Reading the interface between a minibinder and Alt a 1

The target is Alt a 1, the major allergen of the mould Alternaria alternata: APLESRQDTASCPVTTEGDYVWKISEFYGRKPEGTYYNSLGFNIKATNGGTLDFTCSAQADKLEDHKWYSCGENSFMDFSFDSDRSGLLLKQKVSDDITYVATATLPNYCRAGGNGPKDFVCQGVADAYITLVTLPKSS

The starting binder is 70 residues long: GNFSEEEKEQIYEPVLVIVYIKGKKEGREYTREEVEKRAKKIHKLALEEGIDKNKSLYDLVKKANRRLDQ

The site spans target strands carrying L89, K91 and V101 to T103, along with loops around H66 and W68, D84 and R85, and V133 to S138. The binder lays its first helix across this surface, while its second helix reaches target P136 and its third meets target H66 and R85. All structures and outcomes here come from computing and comparing interfaces, not from measurement. Each design mutates the current lead, the best binder so far, which to begin with is the starting sequence.

We begin with E13L+I18Q in the first helix. E13 hydrogen bonds to target W68 and forms a salt bridge with target K91, while I18 rests on target L89. The result is likely a far poorer binder than the current lead, and it cannot be placed reliably on the target. Losing a charge pair and a hydrophobic contact could both matter, but their effects are not separated.

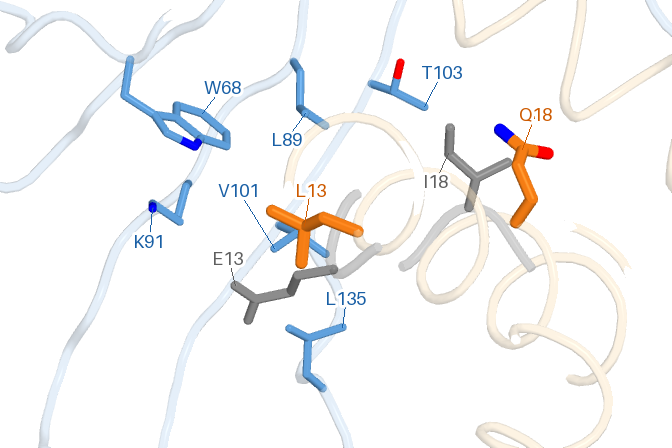
E13L+I18Q near target W68, L89 and K91, with the old binder laid onto the new pose, old side chains in gray, new ones in orange and target residues in blue. Throughout, dashed lines are the polar contacts of just the one model drawn; some don't hold up in repeat predictions, and the text doesn't count them.

L57T changes a third-helix leucine that leans against target H66. In the prediction, this binder underperforms the current lead. T57 hydrogen bonds to H66, and binder F3 and Q10 also reach that histidine, but binder Y20 and K24 lose touch with target V133. A small polar group seems a poor substitute for leucine's nonpolar bulk.

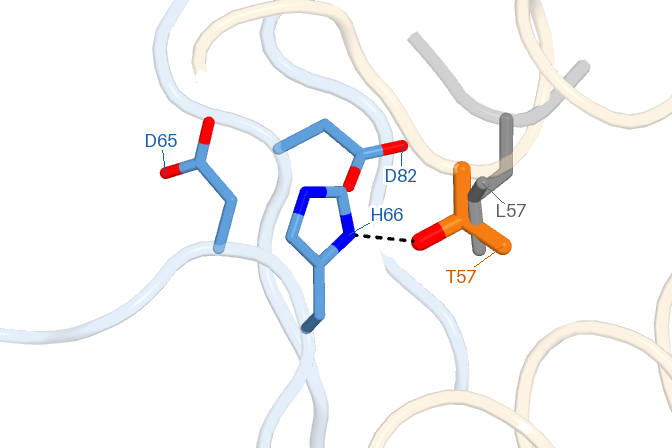
L57T with target D65, H66 and D82.

E7N+T31W+L57Q alters the same leucine, a glutamate near the like-charged target E64, and a loop threonine that grazes target P136. Predicted affinity goes down sharply, and no dependable binding arrangement emerges. Another polar residue at 57 is a plausible cause, though either companion could contribute.

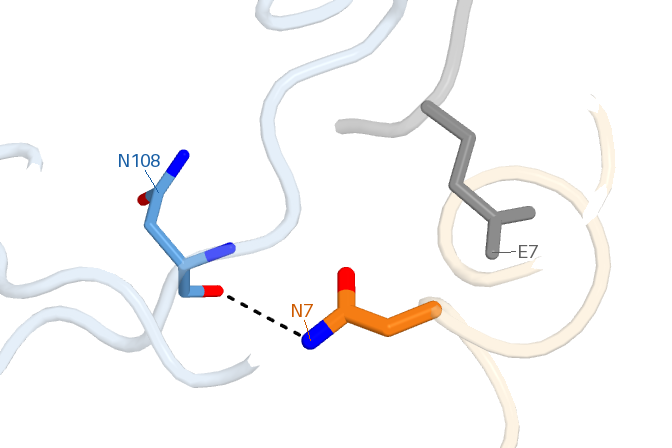
E7N with target N108, the old binder laid onto the new pose.

In P14N+Y58L, the old proline sits against target W68, and the tyrosine has no lasting target contact. The pair seems to help predicted binding and becomes the current lead. N14 nestles among target H66, W68 and L89, hydrogen bonding to the H66 backbone and to S80, while the backbone of L58 bonds to target D82. Hydrogen bonds from binder E13, K53 and K55 are lost. Proline lacks the backbone NH that a helix relies on, so removing it may help, although neither mutation is tested alone.

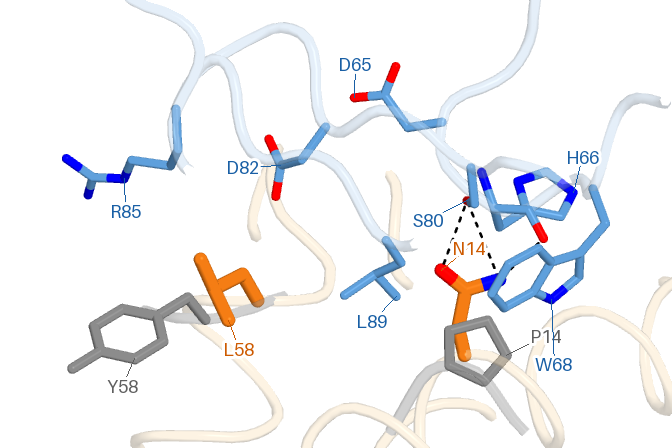
P14N+Y58L with target H66, W68, S80, D82 and L89.

K55H replaces a loop lysine that only brushes target D65 and D84. With this mutation, the binder is expected to bind about as strongly, and the lead is unchanged. H55 makes no consistent contact. Elsewhere, binder E7 gains a salt bridge to target K67 and binder S56 loses its hydrogen bond to target D82. The side chain at 55 probably contributes little.

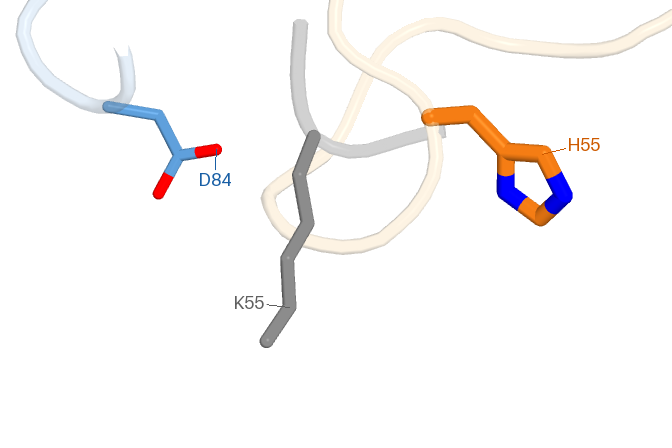
K55H with target D84.

Q10V+I11H+N14Y changes three neighbours on the first helix. Q10 touches target K67 and hydrogen bonds to W68, I11 lies against target H66, and N14 bonds to target H66 and S80. This is likely a much poorer binder than the current lead, with no trustworthy pose. Reshaping so much of the surface facing one loop may spoil the fit, but no single mutation can be blamed.

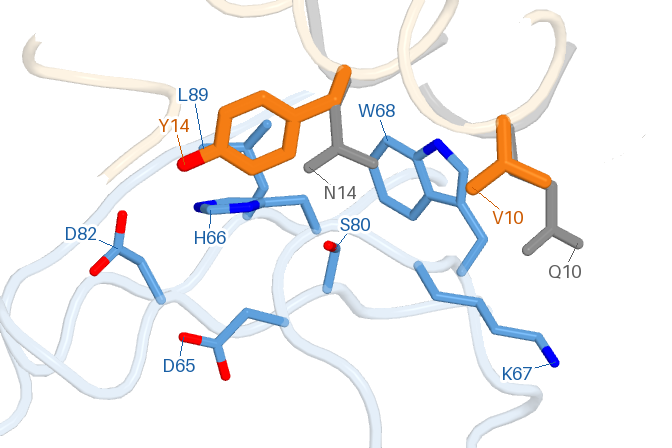
N14Y and Q10V with target H66, K67, W68 and S80.

I11L swaps the isoleucine against target H66 for its isomer. As modelled, the binder falls short of the current lead. L11 still touches H66, while binder R32 reaches target L135 and binder D59 comes close to the like-charged target D84. Side-chain shape or that repulsion may matter, but the contacts give no clear explanation.

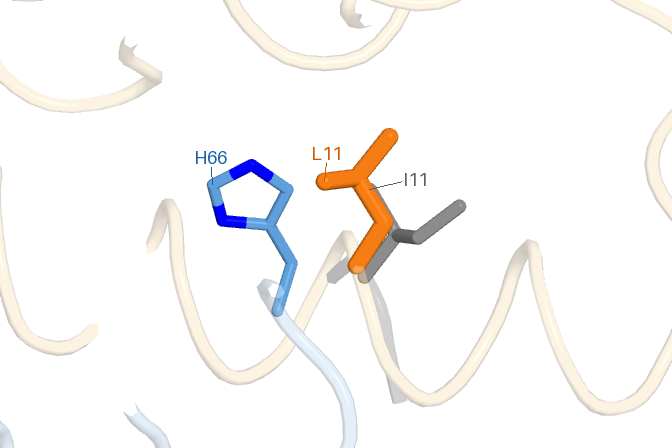
I11L with target H66.

L58H changes a residue whose backbone hydrogen bonds to target D82. Computed affinity holds steady, and the lead keeps its leucine. H58 only skims D82, and binder Q10 loses a backbone bond to target W68, which suggests that neither interaction is decisive.

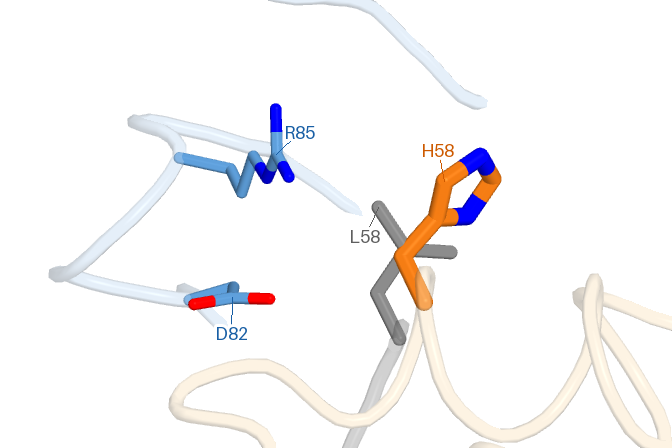
L58H with target D82 and R85.

N14Y, now alone, removes the asparagine that bonds to target H66 and S80 and touches W68 and L89. It seems not to matter for predicted binding, so N14 stays. The tyrosine lies against S80 and L89 without those hydrogen bonds, perhaps compensating with its larger surface. N14Y by itself therefore does not explain the drop with Q10V+I11H+N14Y.

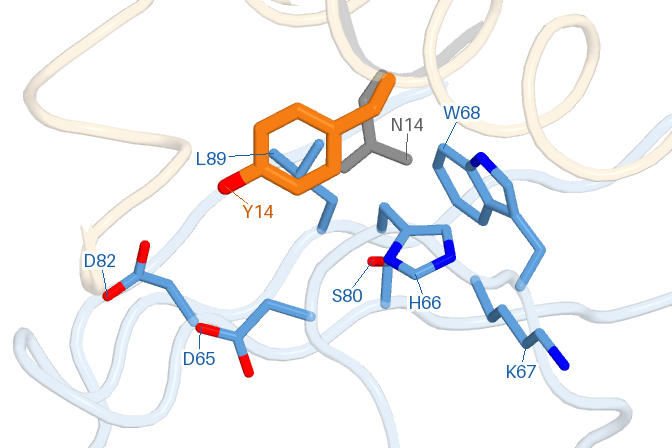
N14Y with target H66, W68, S80 and L89.

Q10M+I11L+S56R replaces the two residues facing target H66 to W68, plus a loop serine that hydrogen bonds to target D82. So mutated, the binder is predicted to bind far less strongly, and its position on the target is uncertain. I11L was already unfavorable alone, and the longer methionine or arginine may add crowding.

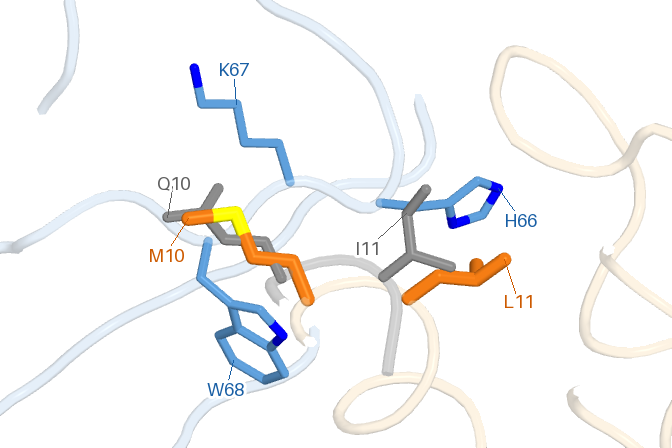
Q10M and I11L with target H66, K67 and W68.

Y20W enlarges a ring that lies along target V133 to P136 and hydrogen bonds to the T134 backbone. This is likely a poorer binder than the current lead. W20 keeps the bond and most of the contacts but loses V133, and binder Q10 loses a backbone bond to target W68. Tyrosine's shape appears to match this stretch better.

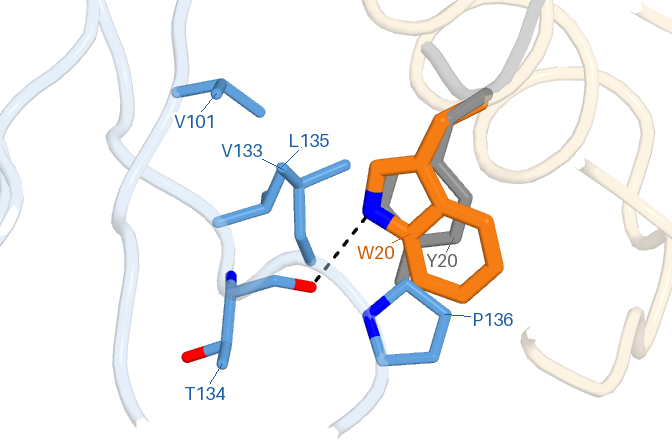
Y20W with target V133, T134, L135 and P136.

In I18Y+I21V+A64F, I18 starts against target L89, I21 covers target V101 to T103, and A64 has no regular target contact. The modelled binder outperforms the current lead by a wide margin and takes its place. Y18 hardly reaches L89, V21 covers the same strand residues, and F64 stays off the target. Binder K25 gains a hydrogen bond to target T103, and binder L58 settles against target D82. The helices may sit together differently, but the direct contacts do not explain so large a gain, and the credit belongs to the set.

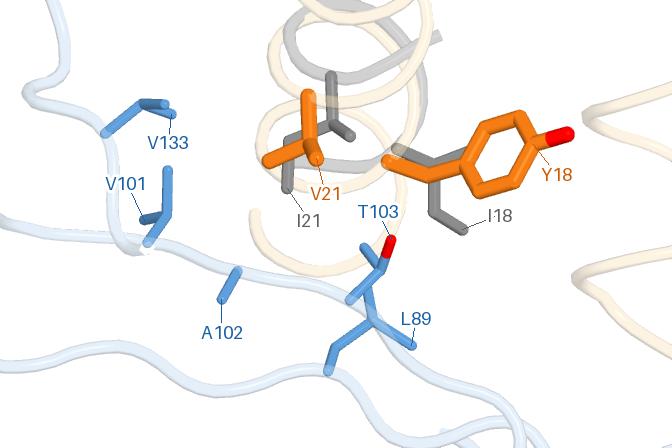
I21V and I18Y with target L89, V101, A102 and T103.

I11E+N14H+V21K changes two residues touching target H66 and the valine over target V101 to T103. Expected affinity falls steeply, leaving no credible pose to inspect. Burying a charge is costly, so glutamate and lysine at these formerly hydrophobic contacts are reasonable suspects, though H14 is not cleared.

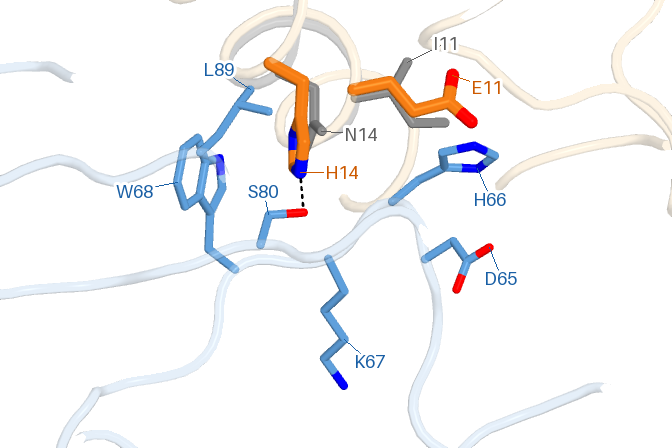
N14H and I11E with target H66, W68 and S80.

E7Y+V21N replaces that valine again, along with the glutamate near target E64. The pair seems to hurt predicted binding badly. Y7 and N21 hydrogen bond to the backbones of target D65 and V101, respectively. However, binder I11 leaves target H66, and binder K53 approaches the like-charged target K62. The new bonds apparently cannot make up for disturbed nonpolar contacts and possible repulsion.

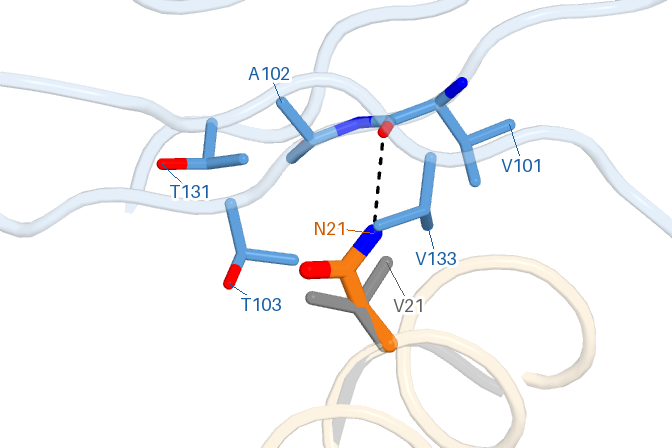
V21N with target V101, A102 and T103.

V61I adds a carbon to a third-helix residue with no persistent target contact. This binder is predicted to bind more strongly and becomes the current lead. I61 also stays off the target, but the backbone of binder L58 bonds to target D82 and binder D59 rests against target R85. The effect is probably indirect, perhaps through better seating of the third helix.

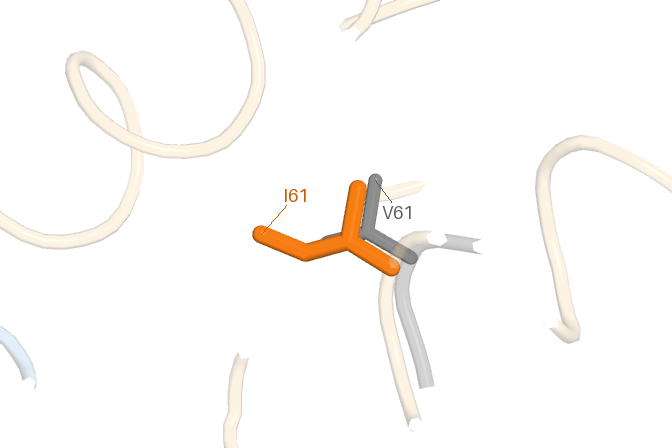
V61I, with no target residue near enough to draw.

V17P+Y20S alters the valine touching target W68, L89 and V101 and the tyrosine along target V133 to P136. The result is likely a far poorer binder than the current lead, without a reliable placement. Proline may distort the helix, and serine is probably too small to cover the ring's footprint.

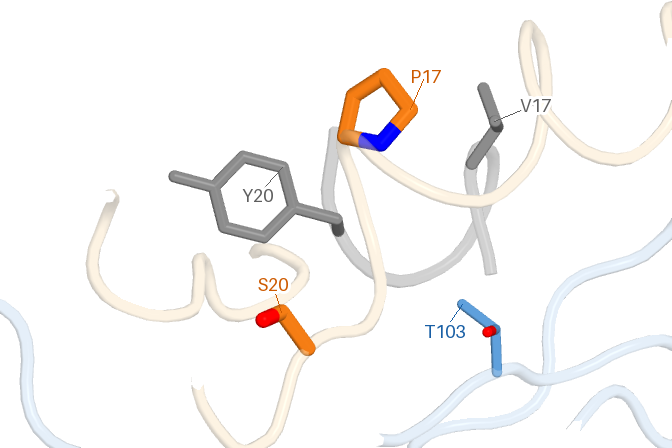
Y20S and V17P with target T103, the old binder laid onto the new pose.

S4T+Q10D+G50K changes two loop residues that make no sustained target contact and the glutamine against target K67 and W68. The binder is predicted to perform like the current lead, which stays in place. D10 keeps those contacts and the backbone bond to W68 and adds target H66, while binder K25 and L58 lose their hydrogen bonds. A bond made through the backbone may be why this shorter side chain is tolerated.

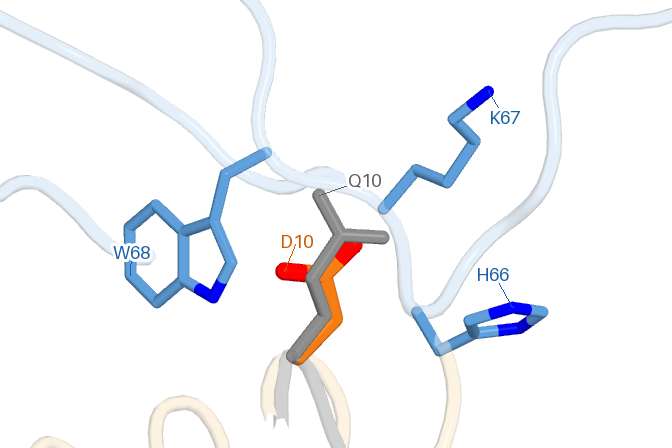
Q10D with target H66, K67 and W68.

The best design overall carries P14N+I18Y+I21V+Y58L+V61I+A64F, has a confidently modelled interface and is predicted to bind far better than the start: GNFSEEEKEQIYENVLVYVYVKGKKEGREYTREEVEKRAKKIHKLALEEGIDKNKSLLDLIKKFNRRLDQ

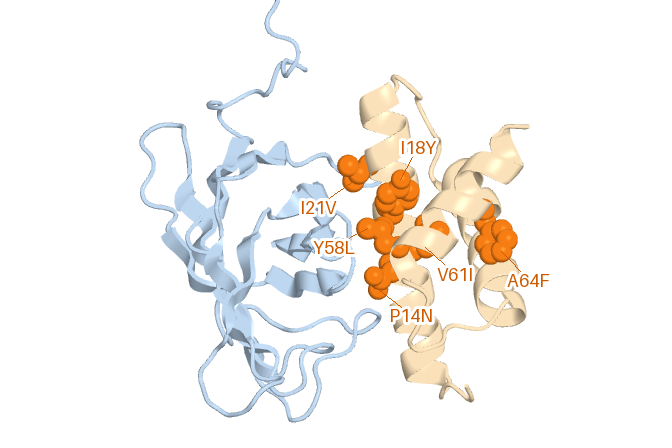
The whole final complex, with the target pale blue, the binder pale orange and side chains that differ from the start as orange spheres.

Against this site, the predictions favor an unbroken first helix with compact hydrophobic side chains: isoleucine at 11 for target H66, valine at 17 for target W68, L89 and V101, and valine at 21 for target V101 to T103. Tyrosine suits position 20 better than tryptophan, and leucine suits 57 better than threonine. Position 14 accepts asparagine or tyrosine, and 10 appears to accept glutamine or aspartate.

Around that core, the favored design pairs binder E13 and D59 with target K91 and R85, and hydrogen bonds binder K25, R32 and S56 to target T103, P136 and D82, respectively. Residues off the interface count too, with isoleucine preferred at 61 and phenylalanine at 64 favored as part of a set with Y18 and V21. The predictions argue against charged or polar residues at 11, 21 and 57, proline within the first helix and a small residue at 20, though much of that evidence comes from combined mutations. They also suggest that a new hydrogen bond is seldom worth giving up a well-fitted hydrophobic contact.